# Side-chain swaps in a minibinder for an epoxide hydrolase domain

The target is a limonene-1,2-epoxide hydrolase domain-containing protein from Actinomycetes.

Target sequence: MSAADEASVLDFFSCWETNEVDRMMTFFTPDAEYIDVPLPHREPGTEAIRAHIAGTLDGLTLKIETLHIGSTADGVILTERIDYIGVKGSDAPDVALPVMGVMEMQGGRIAVWRDYFDVGFLEAGLGISLR

Starting binder sequence: PSALERLKEKIKKLKNKPREEKIEILARGGVKNIMEEGSSLTTAMIIIAKFLKDEGLSDPELLKEVKKRLEKYKEEAIAKKKEEQQ

Co-folded model of the target and the binder:
């Protein structure tokens, strides 16, 4: 139920620190969508998700600090987080990004993951344009 | 050493190079990071920006040119890899 799904989402977030891409992929349904809402969207499906996660974690560090997590009556998981993003080998992250996340769950796995955040703040922290 | 470590070392020596040479070095380093280590284009650009910033060489206009050249070289590297598999 919602408590088990919340625990699964928190476990998934912890995997971003350990770079276990194969394990991370087990958290998604086969046709899942992972959407950074204010950025160009990836193709649906786990192939695109794997490419994004692996391509990110090869050179970057991600630490996800969940401030609040909850669920709607119909089982949608809602999170308020700070995502700390940096380049591997740096002594501090480049940006601490506030994020609101929405996860639609199916059978204990993530079917849709949407993240909402300030693109300008992220671009300033990373020193590049993302659009 | 990894493609990332090699790129970092090249950037330490970049300051006095001609602009075209800077673009070439950065784009080639970025392609190697992508092709050898699996970084995305976006990740490679973040790394380049960070390493430039650490050396006091931040340059948004340079990064725009690097991105265009990197995209071109990535497409060429992928096409070459497919030919080698035939």
């Amino acid at each position: 139920m919602s408590a088990a799904d919340e625990a699964s989402v928190l476990d998934f977030f912890s995997c971003w620190e350990t770079n276990e891409v194969d394990r991370m992929m087990t958290f998604f349904t086969p046709d899942a969508e992972y959407i950074d809402v204010p950025l160009p969207h990836r193709e649906p499906g786990t192939e695109a998700i794997r490419a994004h996660i692996a391509g990110t974690l090869d050179g970057l560090t991600l630490k996800i600090e969940t401030l609040h997590i909850g669920s709607t009556a119909d089982g949608v998981i809602l999170t308020e987080r700070i995502d700390y993003i940096g380049v591997k080998g740096s002594d501090a992250p480049d940006v601490a990004l506030p994020v609101m996340g929405v996860m639609e769950m199916q059978g204990g796995r993530i079917a849709v993951w949407r993240d909402y955040f300030d693109v300008g703040f992220l671009e300033a922290g990373l020193g590049i344009s993302l659009r | 050493p990894s493609a990332l470590e090699r790129l970092k070392e090249k950037i330490k020596k970049l300051k006095n190079k001609p602009r075209e040479e800077k673009i070439e070095i950065l784009a080639r380093g970025g392609v190697k990071n992508i092709m050898e280590e699996g970084s995305s284009l976006t990740t490679a650009m973040i790394i380049i920006a960070k390493f430039l910033k650490d050396e006091g060489l931040s340059d948004p206009e340079l990064l725009k040119e690097v991105k265009k050249r990197l995209e071109k070289y990535k497409e060429e590297a992928i096409a070459k890899k497919k030919e080698e598999q035939q």

Every structure and every verdict on binding here comes from computation, not from experiment.

## Round 1: A49V and L63R

Suppose the binder carried A49V and L63R. Would it bind the target less well? Yes, far less well, the prediction says.

Both original residues only graze the target around G127 and I128. V49 now rests against that pair, and R63 hydrogen-bonds to the target's G127 backbone. Other contacts appear near target G89 and S90, while binder S40 stops packing against target G55. The added contacts do not explain the decline, and the starting design remains the baseline.

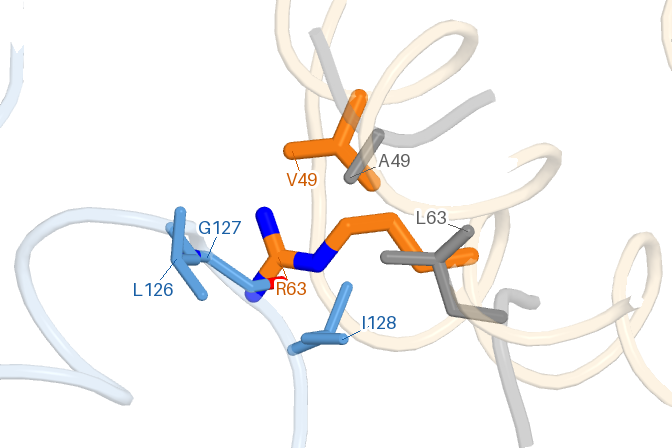
A49V and L63R beside target L126, G127 and I128, with old side chains gray, new ones orange and target residues blue. Here and below, any dashes link polar atoms that lie close in one sampled model; a bond that most other predictions lack is treated as absent in the text.

## Round 2: E37Y

Is E37Y tolerated without loss of affinity? No, predicted affinity drops.

Binder E37, in helix 2, puts a negative charge near the target's acidic D58. Tyrosine removes that charge and leans on D58, but the backbone hydrogen bond between binder S40 and target G55 disappears. The ring may be too bulky here. The baseline keeps E37.

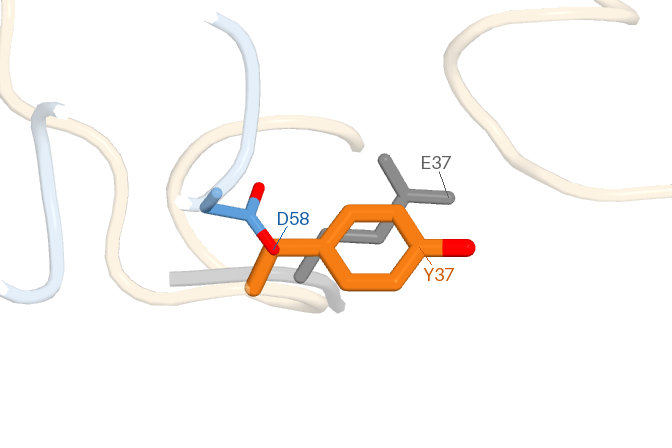
E37Y next to target D58.

## Round 3: F51T

Does F51T weaken the interaction with the target? Yes, the modelled interaction is far weaker.

Binder F51, in helix 3, only brushes target V87, yet with threonine there no reliable bound arrangement emerges. So light a contact hardly explains this. Perhaps the ring supports the binder's own fold, which a small, polar residue less suited to helices cannot do. F51 stays.

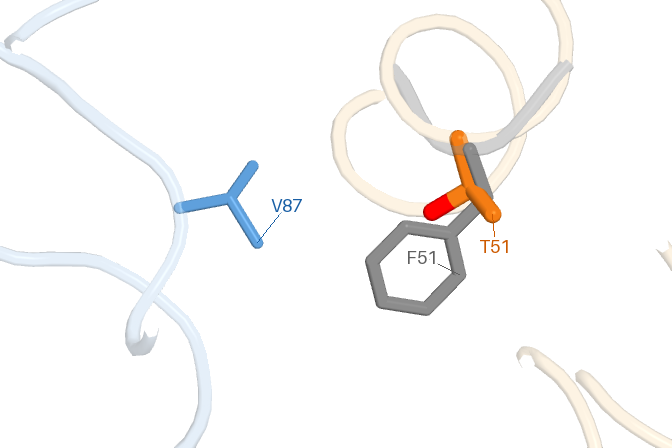
F51T laid onto the earlier design's pose, with target V87.

## Round 4: T43V and F51L

Is the pair T43V and F51L deleterious to binding? Yes, severely so in the prediction.

Binder T43, in helix 3, hydrogen-bonds to the target's G55 backbone and lies against target G59 and L60. Valine has a similar shape but no hydroxyl, and leucine removes the ring at binder position 51. The variant cannot be placed on the target with confidence, and neither swap can be blamed alone. Both are dropped.

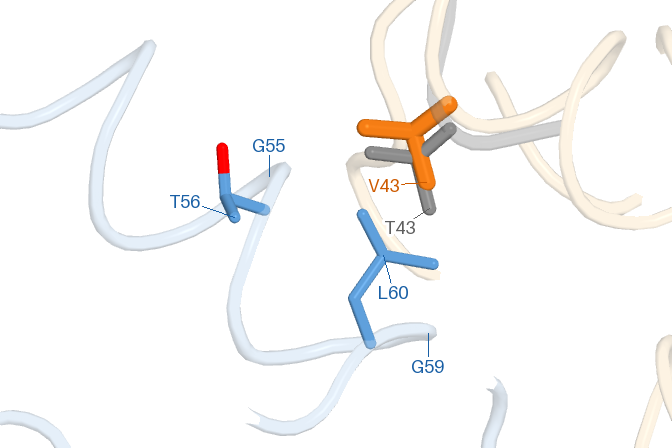
T43V with target G55, T56, G59 and L60.

## Round 5: T43N and F51L

Suppose T43N accompanied F51L instead. Would this make a poorer binder than the baseline? Yes, a far poorer one is predicted.

Asparagine can donate a hydrogen bond, as threonine does, but differs in reach and shape. Again the binder's placement is uncertain. Polarity at position 43 appears insufficient, at least alongside F51L, and the baseline stands.

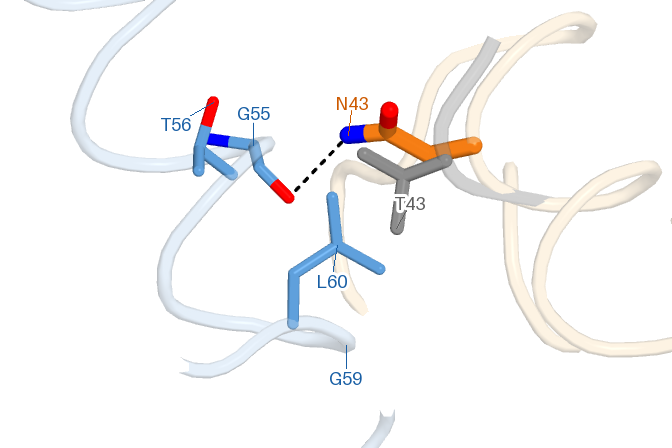
T43N with target G55, T56, G59 and L60.

## Round 6: A49M and L63S

Are A49M and L63S tolerated without loss of affinity? No, computed affinity falls steeply.

These helix 3 and helix 4 positions barely reach target G127 and I128 in the baseline. One grows, the other becomes small and polar, and no dependable complex results. Disturbed packing within the binder is a possible cause. Neither swap is kept.

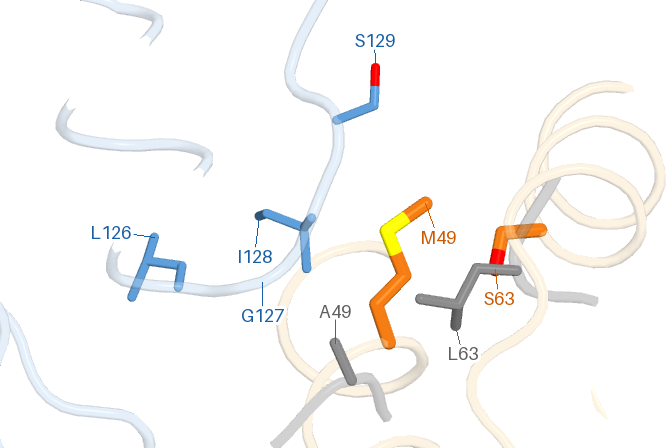
A49M and L63S near target L126, G127, I128 and S129.

## Round 7: G38A and I46T

Do G38A and I46T weaken the interaction? Yes, the predicted weakening is large.

Binder I46, in helix 3, nestles against the hydrophobic target residues L60, L126 and I128. Threonine loses I128 and brings a hydroxyl to this oily patch. In the binder's loop, A38 skims target A54 and G55 as glycine did, but allows less backbone freedom. Either change could be costly, and both are discarded.

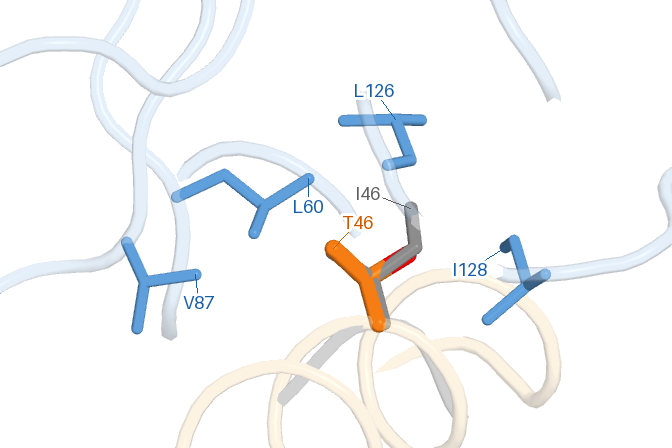
I46T among target L60, V87, L126 and I128.

## Round 8: I47V and K50A

Is the pair I47V and K50A deleterious to binding? No, it is predicted to be highly advantageous.

Both swaps shorten side chains on helix 3. V47 keeps isoleucine's contacts with target G59 and V87. A50 still meets V87 but gives up lysine's salt bridge to target D94. Binder F51 now settles against target G89 and S90, and binder K8 hydrogen-bonds to the G89 backbone.

Meanwhile, binder S39 and S40 lose their hydrogen bonds to target D58 and G55, and binder M45 leaves target I128. Less bulk may let the helix sit better against the target's loop, though the credit cannot be divided between the swaps. This design becomes the baseline.

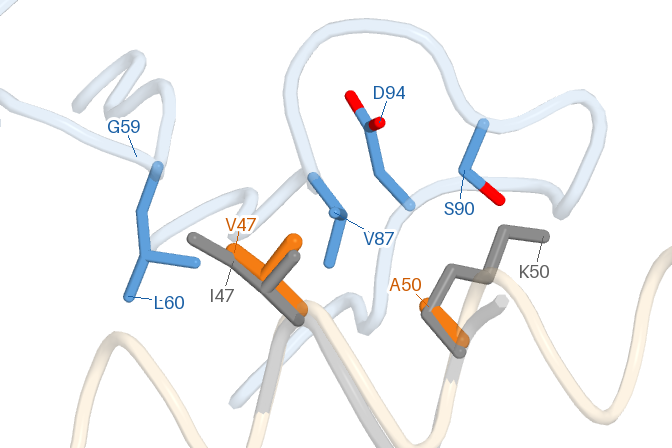
I47V and K50A with target G59, L60, V87, S90 and D94.

## Round 9: L4M

Suppose L4M were present. Would the design become a poorer binder? No, it is expected to bind about as well as before.

Binder L4, in helix 1, lies at the fringe of target D58, G59 and K88. The flexible methionine makes fuller contact with G59 and K88, apparently to little benefit. The baseline retains leucine.

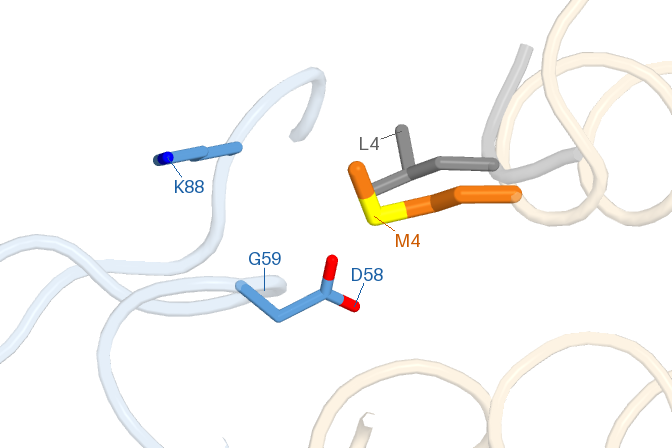
L4M near target D58, G59 and K88.

## Round 10: A49L

Is A49L tolerated without loss of affinity? No, affinity is lost in the model.

Leucine presses against target G127 and I128, which alanine scarcely reaches. This time the swap stands alone, and it agrees with the valine and methionine variants: every design with a larger residue 49 fares worse. The position probably has little spare room, so A49 stays.

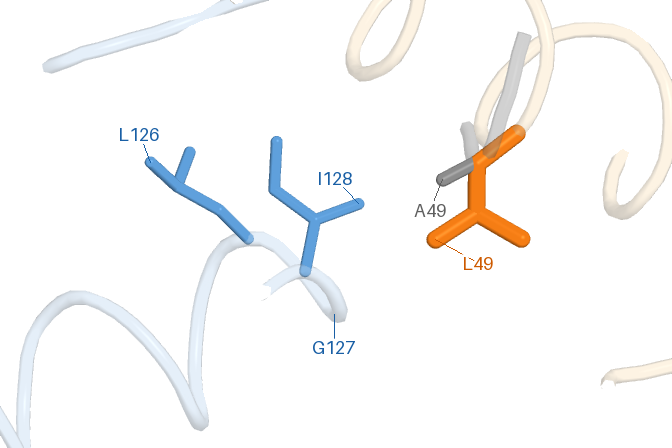
A49L beside target L126, G127 and I128.

## Round 11: F51L

Does F51L by itself weaken the interaction? Yes, the computed interaction weakens.

In this baseline, binder F51 lies against target G89 and S90, while leucine barely reaches them. Binder S39 regains its hydrogen bond to target D58, without making up the difference. A broad, flat ring likely covers these small loop residues better than a branched chain does. F51 is retained.

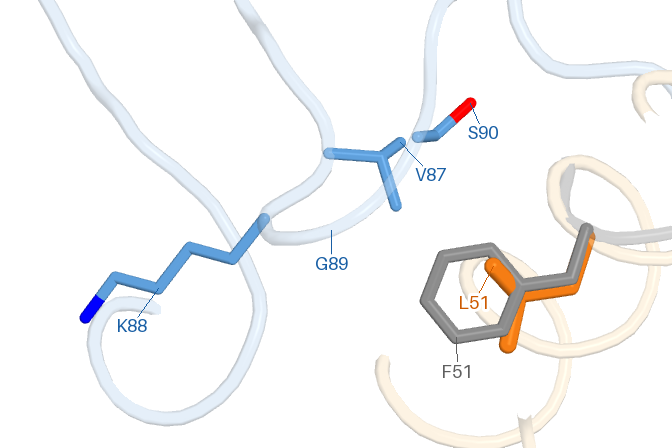
F51L with target V87, K88, G89 and S90.

## Round 12: E37G

Is E37G deleterious to binding? No, the prediction finds it advantageous.

Glycine takes the negative charge away from target D58 and makes almost no contact itself. Binder S39 also recovers its hydrogen bond to D58. Tyrosine removed the same charge and fared worse in an earlier baseline, so the benefit probably depends on relieving repulsion without adding bulk. E37G joins the baseline.

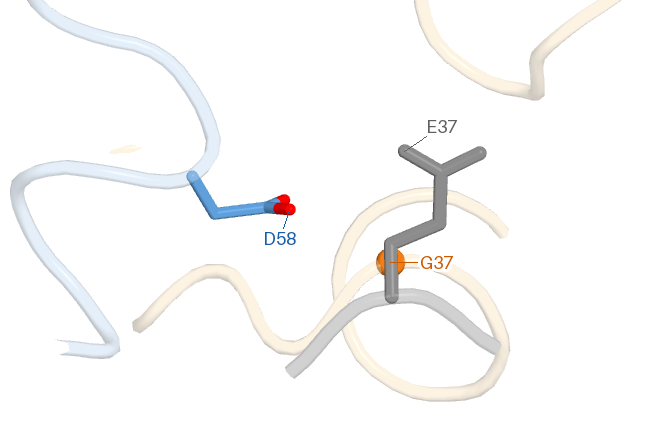
E37G next to target D58.

## Round 13: S39Q

Suppose S39Q were added. Would the result be a poorer binder? No, a better one is predicted.

Serine in this binder loop already touches and hydrogen-bonds to target D58. Glutamine does both too, with a longer side chain whose amide suits a carboxylate partner. Binder F51 gains contact with target V87, while binder T43 loses its hydrogen bond to target G55 and its contact with G59. The extra reach may allow a more favorable seating of helix 3. S39Q is carried forward.

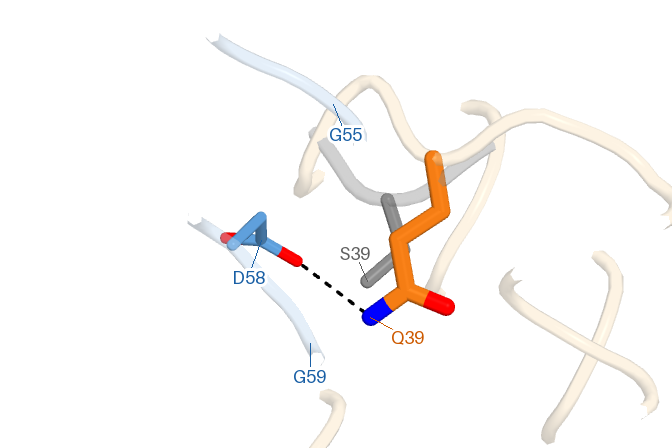
S39Q with target G55, D58 and G59.

## Round 14: N33L

Is N33L tolerated without loss of affinity? Yes, predicted affinity is essentially unchanged.

Whether polar or hydrophobic, this helix 2 residue hardly meets target D58, which likely explains the indifference. The baseline keeps N33.

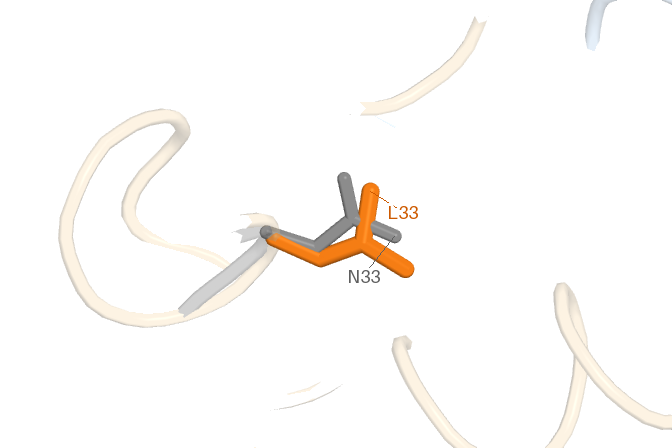
N33L, with no target residue close enough to be drawn.

## Round 15: L4F

Does L4F weaken the interaction? Yes, according to the model.

In the current baseline, binder L4 rests against target G59 and K88. Phenylalanine keeps K88 but loses G59. Since methionine was tolerated earlier, the site seems to accept a pliable side chain more readily than a rigid ring. L4 stays.

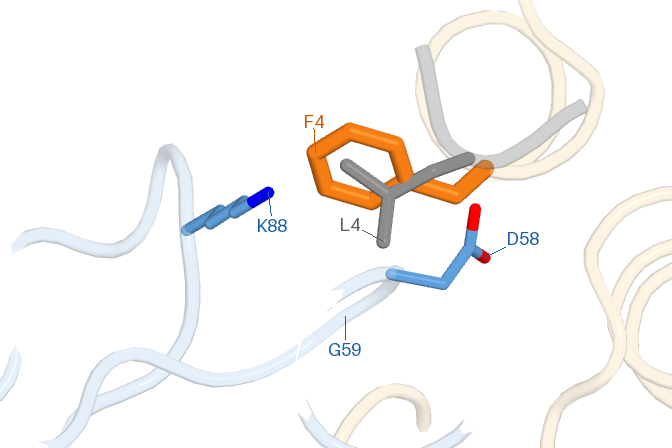
L4F near target D58, G59 and K88.

## Round 16: Q39L and I46V

Is the pair Q39L and I46V deleterious to binding? Yes, it is predicted to be.

L39 lies against target D58 and G59, but its side chain cannot hydrogen-bond. V46 still meets target L60, L126 and I128, with less hydrophobic surface. Binder S40 and T43 recover hydrogen bonds to target G55, while binder F51 loses target V87. Either swap could be responsible, and the restored G55 bonds do not compensate. The baseline is unchanged.

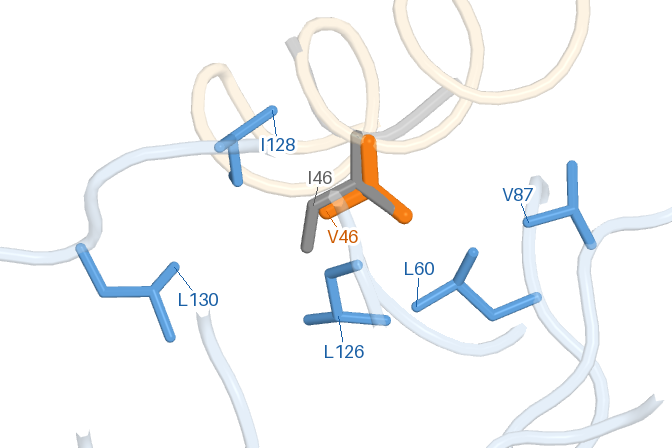
I46V among target L60, V87, L126, I128 and L130.

## Round 17: K8R and L63F

Suppose K8R and L63F were present. Would the design bind more poorly? No, about equally well in the prediction.

Arginine in helix 1 preserves lysine's hydrogen bond to the target's G89 backbone. F63 reaches target I128, whereas leucine only skims G127. The pair brings no net benefit and is not adopted.

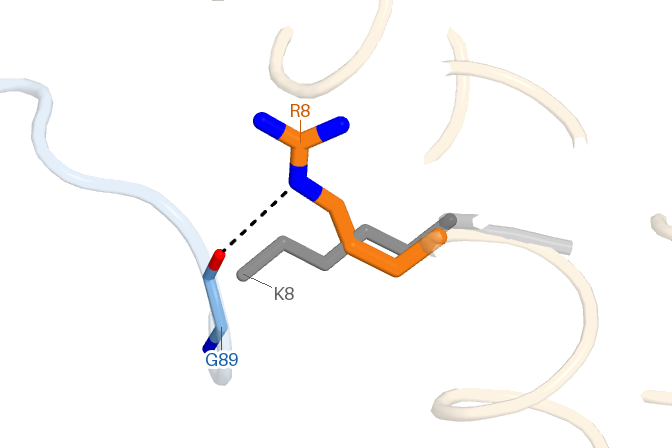
K8R with target G89.

## What this target wants from a binder

The best design is the round 13 baseline, carrying E37G, S39Q, I47V and K50A. Its modelled interface is confident, and it is predicted to bind far better than the starting design.

Final binder sequence: PSALERLKEKIKKLKNKPREEKIEILARGGVKNIMEGGQSLTTAMIVIAAFLKDEGLSDPELLKEVKKRLEKYKEEAIAKKKEEQQ

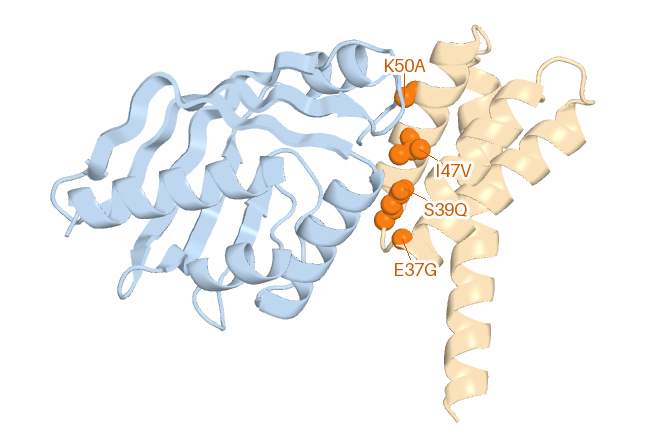
The final complex, with the target pale blue, the binder pale orange and side chains that differ from the start as orange spheres.

The predictions favor an interface carried by binder helix 3. Hydrophobic I46 covers target L60, L126 and I128, with T43 also against L60. Compact V47 and A50 meet target V87, and aromatic F51 spans V87, G89 and S90. Small alanine suits position 49. Binder D54 hydrogen-bonds to target S90 and the D91 backbone, although it sits near D91's like charge and was never varied.

Around the edges, the predictions favor a long, neutral hydrogen-bond donor at binder position 39 for target D58, with glycine at position 37. Leucine or methionine suits position 4, and lysine or arginine at position 8 can reach the target's G89 backbone.

They disfavor acid or bulk at binder position 37, a ring at 4, a larger residue at 49 and loss of the ring at 51. Replacing T43 or shrinking I46 also looks risky, though these were tried only alongside other swaps. Fit appears to matter more than any one polar contact, since the largest predicted gain comes with smaller side chains and the loss of a salt bridge.